Researcher: A tyrosine on a strand, next to a loop of asparagine, valine and serine, marks this site on a DUF2141 domain-containing protein from Actinoplanes. The binder is a 75-residue helical miniprotein.

The target is: MRTSITATLGVTTALLGGVLTATPAEAATTTLRAKIQVCAHGNYTAYAKVVTSTGSAIKLTQVPQGQCWTDSILIDSGAYKVWLFGLYNVSHKGFNVNPYGNQALTNGGATTDPPAFSFEALGTTTSPTFSVRVIK

The starting binder is: QYDKSSPEALLRAAAEMLEREKGITIEELLEKYRFEPEEVIDMLLDFAYDRGFSKEQISKLKTALKKFVKKYLSQ

Predicted starting complex, target first:
């Protein structure tokens, strides 16, 4: 199995695709677009936070009750987590929609067009719930 | 004029509604959220708001809740 499988001679180049180091280091570090939809279908404003593989947190657009919004952010090629929050209607302070945490865990591998996720905030600020689905 | 217009009366009304609808007392919530008592205040203000308390009633309820929470946690 160590034979240069037929496709590999053009491949010896692919095997050593970086052997001649023709690409800059920046080209080797891929950033991806993560598309995150939030639908505020509870009785409260909702928003998401994206936690990147390096631990950075990015707060996304606050979505008023009854609306949906899709943010597009640039992240590294690593996995990321999404936490869903609501705002209390009186105090306007943020609360975690699921007090034990919520997250969507992956961009499906380092691709140029990762899947988009839709987070639906549901219920009330005192009895919140949620759903998550992949879109596209 | 009405007892339910005073801060203390509004707290009593909200506590009775909470116990009737959710089967829990404010004290039980405070024990559950012992390290986050402001969360209990926020939750109960929204609970009352959802049940038709006016902005003025919410303001009075907030005052009574802060006093109650401070007293409860200092004991």
């Amino acid at each position: 199995m160590r034979t240069s499988i037929t496709a590999t001679l053009g491949v010896t180049t692919a095997l050593l695709g970086g052997v001649l180091t023709a690409t800059p280091a920046e080209a080797a570090t891929t950033t991806l677009r993560a598309k995150i939809q939030v639908c505020a279908h509870g009785n409260y404003t909702a928003y998401a936070k994206v936690v990147t593989s390096t631990g950075s947190a990015i707060k996304l657009t606050q979505v008023p009750q009854g609306q949906c919004w899709t943010d597009s952010i640039l992240i590294d090629s690593g996995a990321y987590k999404v936490w869903l929050f609501g705002l209390y209607n009186v105090s306007h302070k943020g609360f975690n929609v699921n007090p034990y945490g919520n997250q969507a865990l992956t961009n499906g591998g380092a691709t140029t067009d990762p899947p988009a996720f839709s987070f639906e905030a549901l219920g009330t600020t005192t009895s919140p719930t949620f759903s998550v689905r992949v879109i596209k | 004029q009405y007892d339910k217009s005073s801060p203390e009366a509004l707290l009593r009304a909200a506590a009775e509604m909470l116990e009737r609808e959710k089967g829990i007392t404010i004290e039980e919530l405070l024990e559950k959220y012992r390290f986050e008592p402001e969360e209990v205040i926020d939750m109960l203000l929204d609970f009352a708001y959802d049940r038709g308390f006016s902005k003025e009633q919410i303001s009075k309820l907030k005052t009574a809740l802060k006093k109650f929470v401070k007293k409860y946690l200092s004991q």

Modeller: Every structure and binding effect here is computed, and none is measured. The binder meets that tyrosine, target Y88, with its third helix. Each mutant is compared with the parent, the best design so far.

Researcher: In that helix, binder E38 forms a salt bridge with target K93, and L45 rests against target V90. Would E38M/L45M be a stronger or weaker candidate?

Modeller: Neither; it is predicted to be equivalent, so the parent stays. M45 keeps the hydrophobic contact with V90, while M38 only grazes K93. The salt bridge may be dispensable.

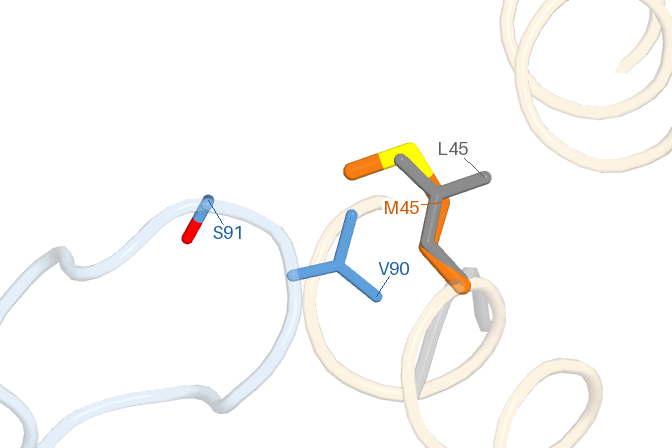
L45M beside target V90 and S91, with the old side chain gray, the new one orange and target residues blue. These views use one predicted model apiece and draw its polar contacts as dashes; only those that persist from model to model count as bonds in the text.

Researcher: Binder E39 lies against and hydrogen-bonds to target Y88, while F47 skims target T126. True or false: E39Q/F47L binds less tightly?

Modeller: False; it is predicted to bind more tightly and becomes the parent. Q39 keeps the hydrogen bond without the charge, and L47 remains marginal. Binder K22 and the M43 backbone now engage T126, but neither change can be credited alone.

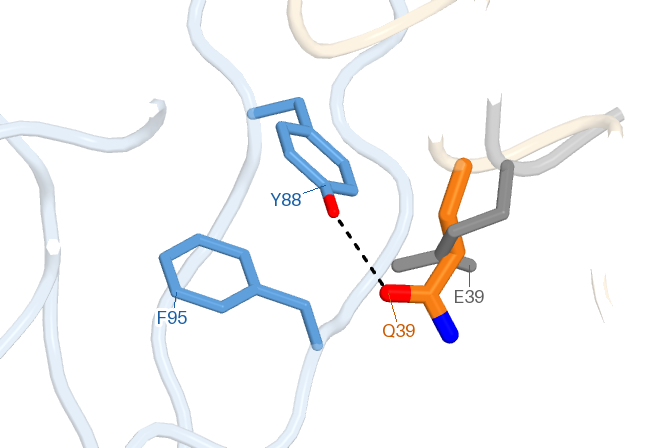
E39Q with target Y88 and F95.

Researcher: Binder D42 touches target Y88 and hydrogen-bonds to S91. Does D42Y do anything to binding at all?

Modeller: Yes, it strengthens predicted binding and is carried forward. Y42 lies against Y88, S91 and K93; its broad ring probably buries enough surface to outweigh the hydrogen bonds lost here and elsewhere. Binder Q39 also gains a hydrogen bond to the target's G94 backbone, and K22 to S127.

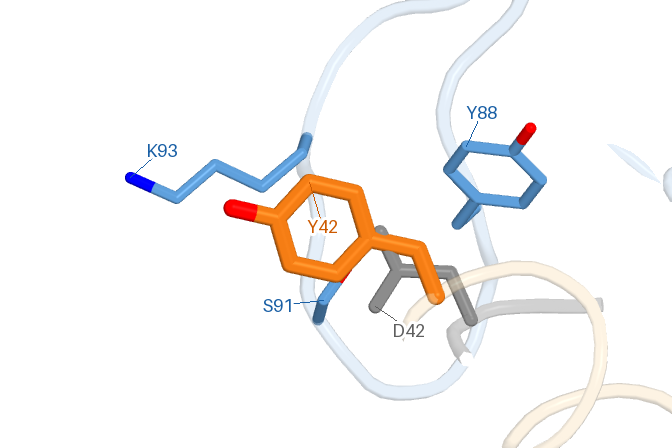
D42Y with target Y88, S91 and K93.

Researcher: Y42H/I58M replaces that ring and a fourth-helix residue that brushes target V90. Is it deleterious?

Modeller: Yes, in the prediction, so it is dropped. H42 keeps the same neighbours and bonds to S91, and M58 reaches V90, but Q39 loses G94. The smaller ring may fit less well, though I58M could contribute.

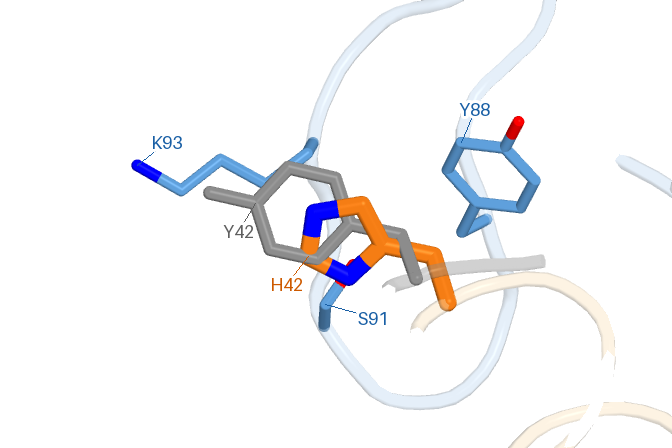
Y42H with target Y88, S91 and K93.

Researcher: Binder Q39 bonds to target Y88 and G94. Binder D46 touches Y88 and N89, and hydrogen-bonds to T125 and the backbone of N89 and V90. Does Q39L/D46I improve recognition?

Modeller: No, predicted recognition worsens greatly, and no reliable bound arrangement emerges. Neither new side chain can hydrogen-bond, which probably leaves polar target groups unsatisfied.

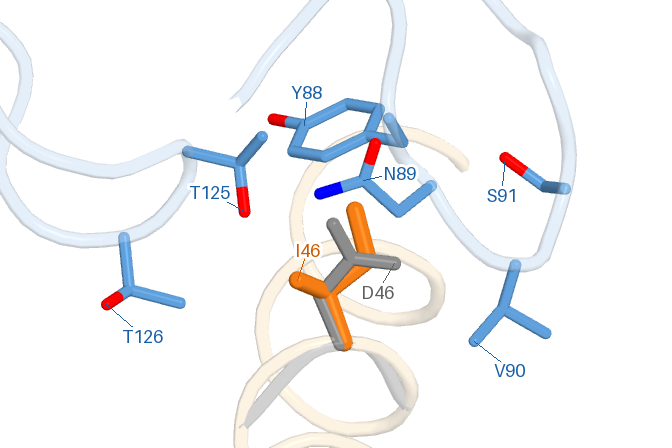
D46I laid onto the parent's pose, with target Y88, N89, V90, S91, T125 and T126.

Researcher: Q39F/L45I changes that glutamine and the leucine against target V90. Estimate whether it improves, impairs or maintains binding.

Modeller: It likely impairs it, and heavily. F39 touches Y88 but has no hydrogen bond to it or G94, while I45 still meets V90. The lost bonds are a plausible cause, although branched isoleucine may also suit the helix less well.

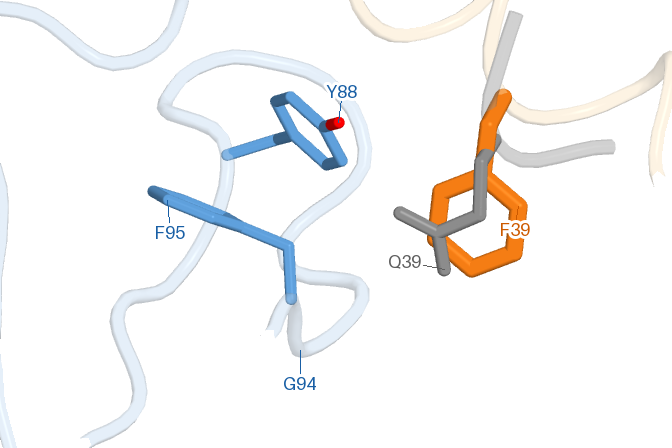
Q39F with target Y88, G94 and F95.

Researcher: Y42R/D46E alters the binder's ring over target K93 and its aspartate at the N89–V90 backbone. Stronger or weaker?

Modeller: Much weaker, it seems, with no dependable placement on the target. Glutamate keeps the charge but may overreach the loop, and arginine puts positive charge near K93. Either could be responsible.

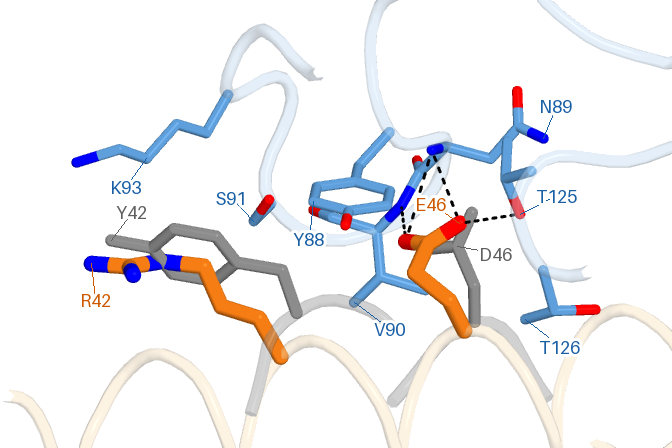
Y42R/D46E with target Y88, N89, V90, S91, K93, T125 and T126.

Researcher: Binder T25, in a loop, has no lasting target contact, whereas Y42 covers Y88, S91 and K93. True or false: T25S/Y42D binds less tightly?

Modeller: True, as modelled. S25 stays out of contact. D42 regains the S91 hydrogen bond but does not cover K93, and Q39 loses G94. This fits the earlier gain from tyrosine.

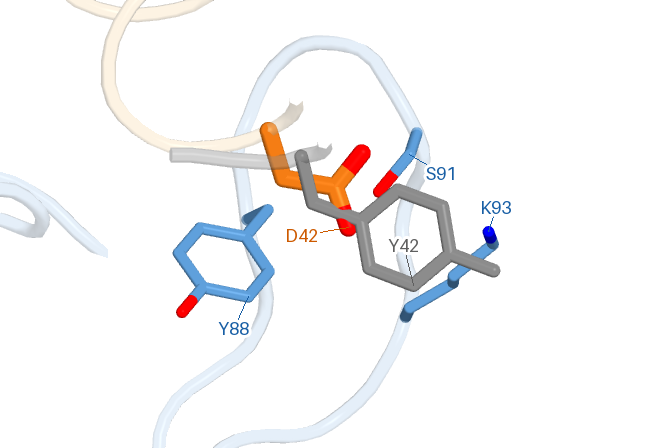
Y42D with target Y88, S91 and K93.

Researcher: Binder M43 sits against target Y88, near where D46 holds the loop. Does M43F/D46N affect binding?

Modeller: Yes, it sharply weakens predicted binding, leaving the complex uncertain. Asparagine swaps an accepting oxygen for a donor, probably a poor match for backbone NH groups. The rigid phenylalanine might also crowd Y88.

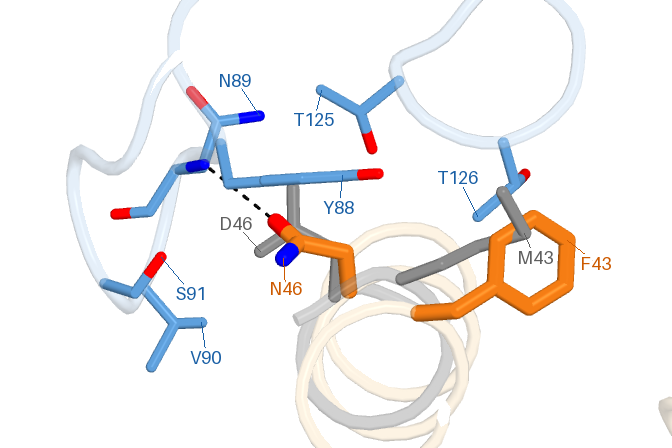
M43F/D46N with target Y88, N89, V90, S91, T125 and T126.

Researcher: Y42W/D46S enlarges the ring beside target Y88 and shortens the side chain bonded to the loop. Is that deleterious?

Modeller: Yes, severely so in the prediction, which finds no trustworthy binding position. Serine may not span the loop's donors, so this says little about tryptophan itself.

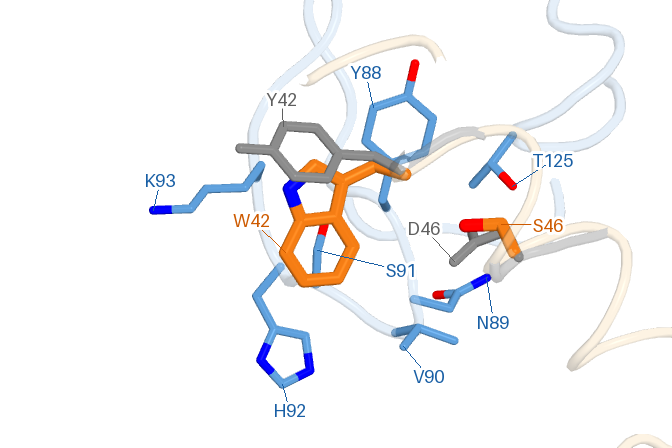
Y42W/D46S laid onto the parent's pose, with target Y88, N89, V90, S91, H92, K93 and T125.

Researcher: Binder K22, in the first helix, hydrogen-bonds to target T126 and S127; Y42 spans Y88, S91 and K93. Does K22R/Y42N improve recognition?

Modeller: No, computed recognition is far worse. R22 touches S127 but loses the hydrogen bonds. N42 touches Y88 and bonds to S91, yet misses K93, and Q39 again loses G94. Both changes may cost something.

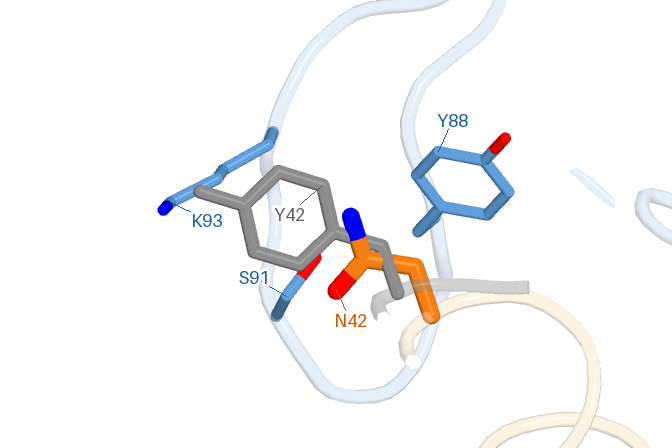
Y42N with target Y88, S91 and K93.

Researcher: Y42L/D46Y replaces the binder's ring beside target Y88 and its carboxylate at N89 and V90. What is your estimate?

Modeller: It likely impairs binding greatly; the binder's position is unresolved. Tyrosine may be too bulky for the aspartate's place, and leucine lacks a flat aromatic face.

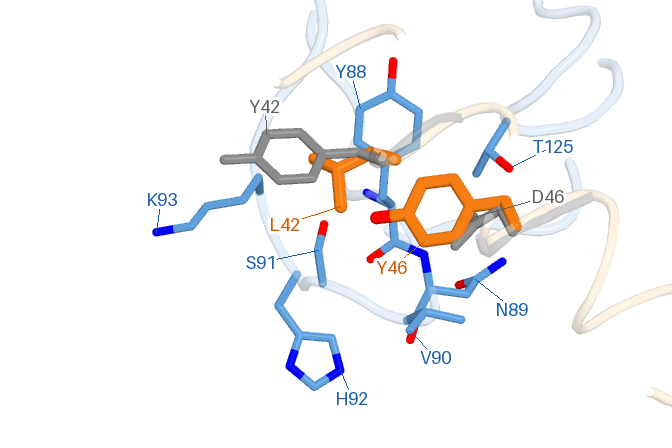
Y42L/D46Y laid onto the parent's pose, with target Y88, N89, V90, S91, H92, K93 and T125.

Researcher: D46N/L47N changes that loop-binding aspartate and a neighbour that just reaches target T126. Stronger or weaker?

Modeller: Far weaker, it seems, again without a credible docking. D46N now shares this result across different partners, which casts suspicion on it, though L47N could disturb the helix.

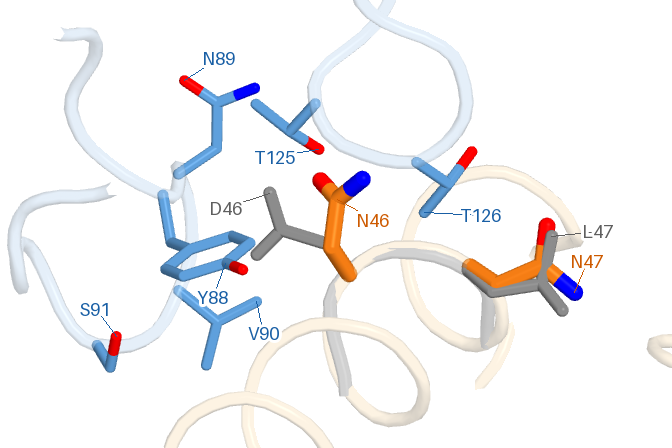
D46N/L47N laid onto the parent's pose, with target Y88, N89, V90, S91, T125 and T126.

Researcher: Take D46S alone, at the residue bonded to target N89, V90 and T125. True or false: it binds less tightly?

Modeller: True; predicted binding is far weaker, with no settled arrangement. This isolates position 46. A small hydroxyl apparently cannot replace the carboxylate's reach and charge.

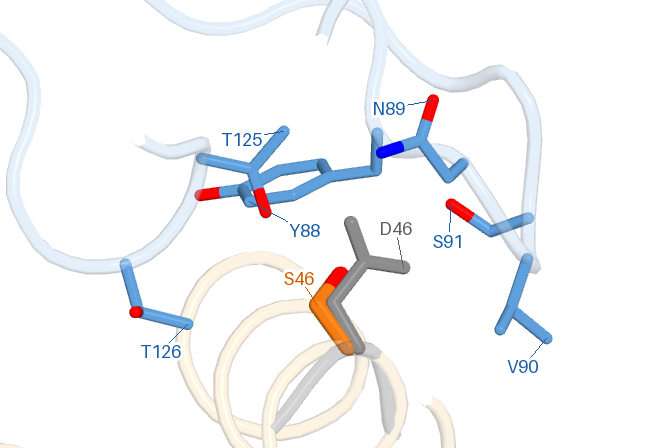
D46S laid onto the parent's pose, with target Y88, N89, V90, S91, T125 and T126.

Researcher: Binder Y49 leans on target V90, and K62, in the fourth helix, has no consistent target contact. Does Y49A/K62E do anything?

Modeller: Yes, it strengthens predicted binding and becomes the parent. A49 hardly reaches V90, and E62 remains out of contact. The contacts don't explain the gain, and the changes cannot be separated.

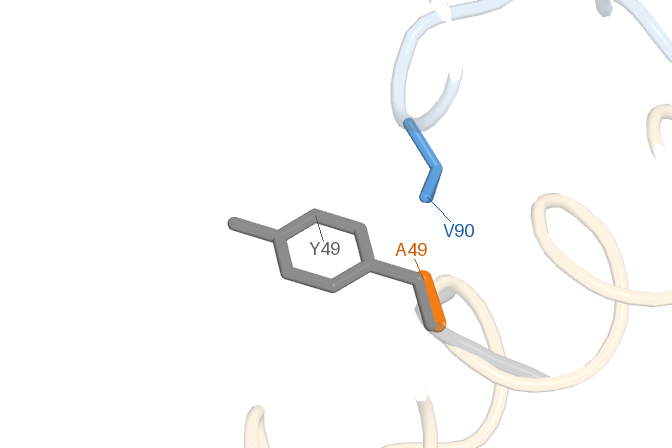
Y49A with target V90.

Researcher: Binder I24 lies in a loop, without regular target contact. Is I24V deleterious?

Modeller: No, it is predicted to be neutral, and the parent stays. V24 is also off the interface, so the missing carbon probably matters little.

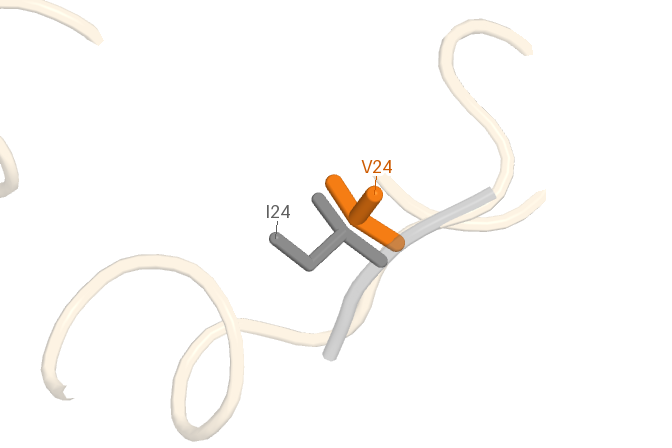
I24V, with no target residue close enough to draw.

Researcher: Binder M43 rests on target Y88, and L45 on V90. Does M43E/L45I improve recognition?

Modeller: No, modelled recognition worsens. E43 touches Y88 and T126, and I45 keeps V90, but Q39 loses its Y88 hydrogen bond. A charge beside that ring may be unfavorable, though L45I could share the blame.

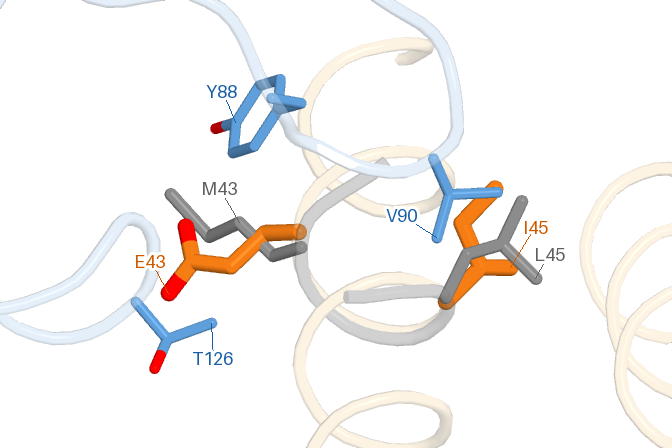
M43E/L45I with target Y88, V90 and T126.

Researcher: Which design is best overall?

Modeller: The one carrying E39Q/D42Y/F47L/Y49A/K62E, predicted to bind far better than the start, with a confidently modelled interface.

Its sequence is: QYDKSSPEALLRAAAEMLEREKGITIEELLEKYRFEPEQVIYMLLDLAADRGFSKEQISKLETALKKFVKKYLSQ

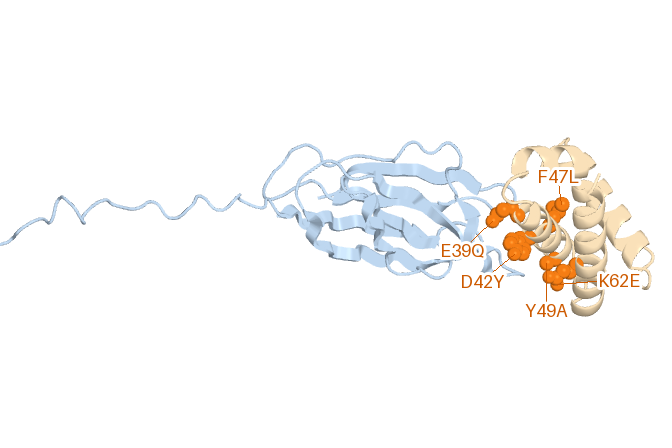
The final complex, with the target pale blue, the binder pale orange and side chains differing from the start as orange spheres.

Researcher: What does this target want from a binder?

Modeller: Above all, the predictions favor aspartate at binder 46, bonded to target T125 and the N89–V90 backbone. Around target Y88 they favor tyrosine at 42, also covering S91 and K93; glutamine at 39, reaching the G94 backbone; and uncharged methionine at 43. Leucine at 45 suits V90, with methionine apparently tolerated, and lysine at 22 serves T126 and S127. The salt bridge at 38 and a large residue at 49 appear unnecessary.

They argue against replacing D46, even conservatively, and against smaller polar residues at 42. Hydrophobic residues at 39, glutamate at 43, isoleucine at 45 and arginine at 22 also look unfavorable, though that evidence comes only from paired changes.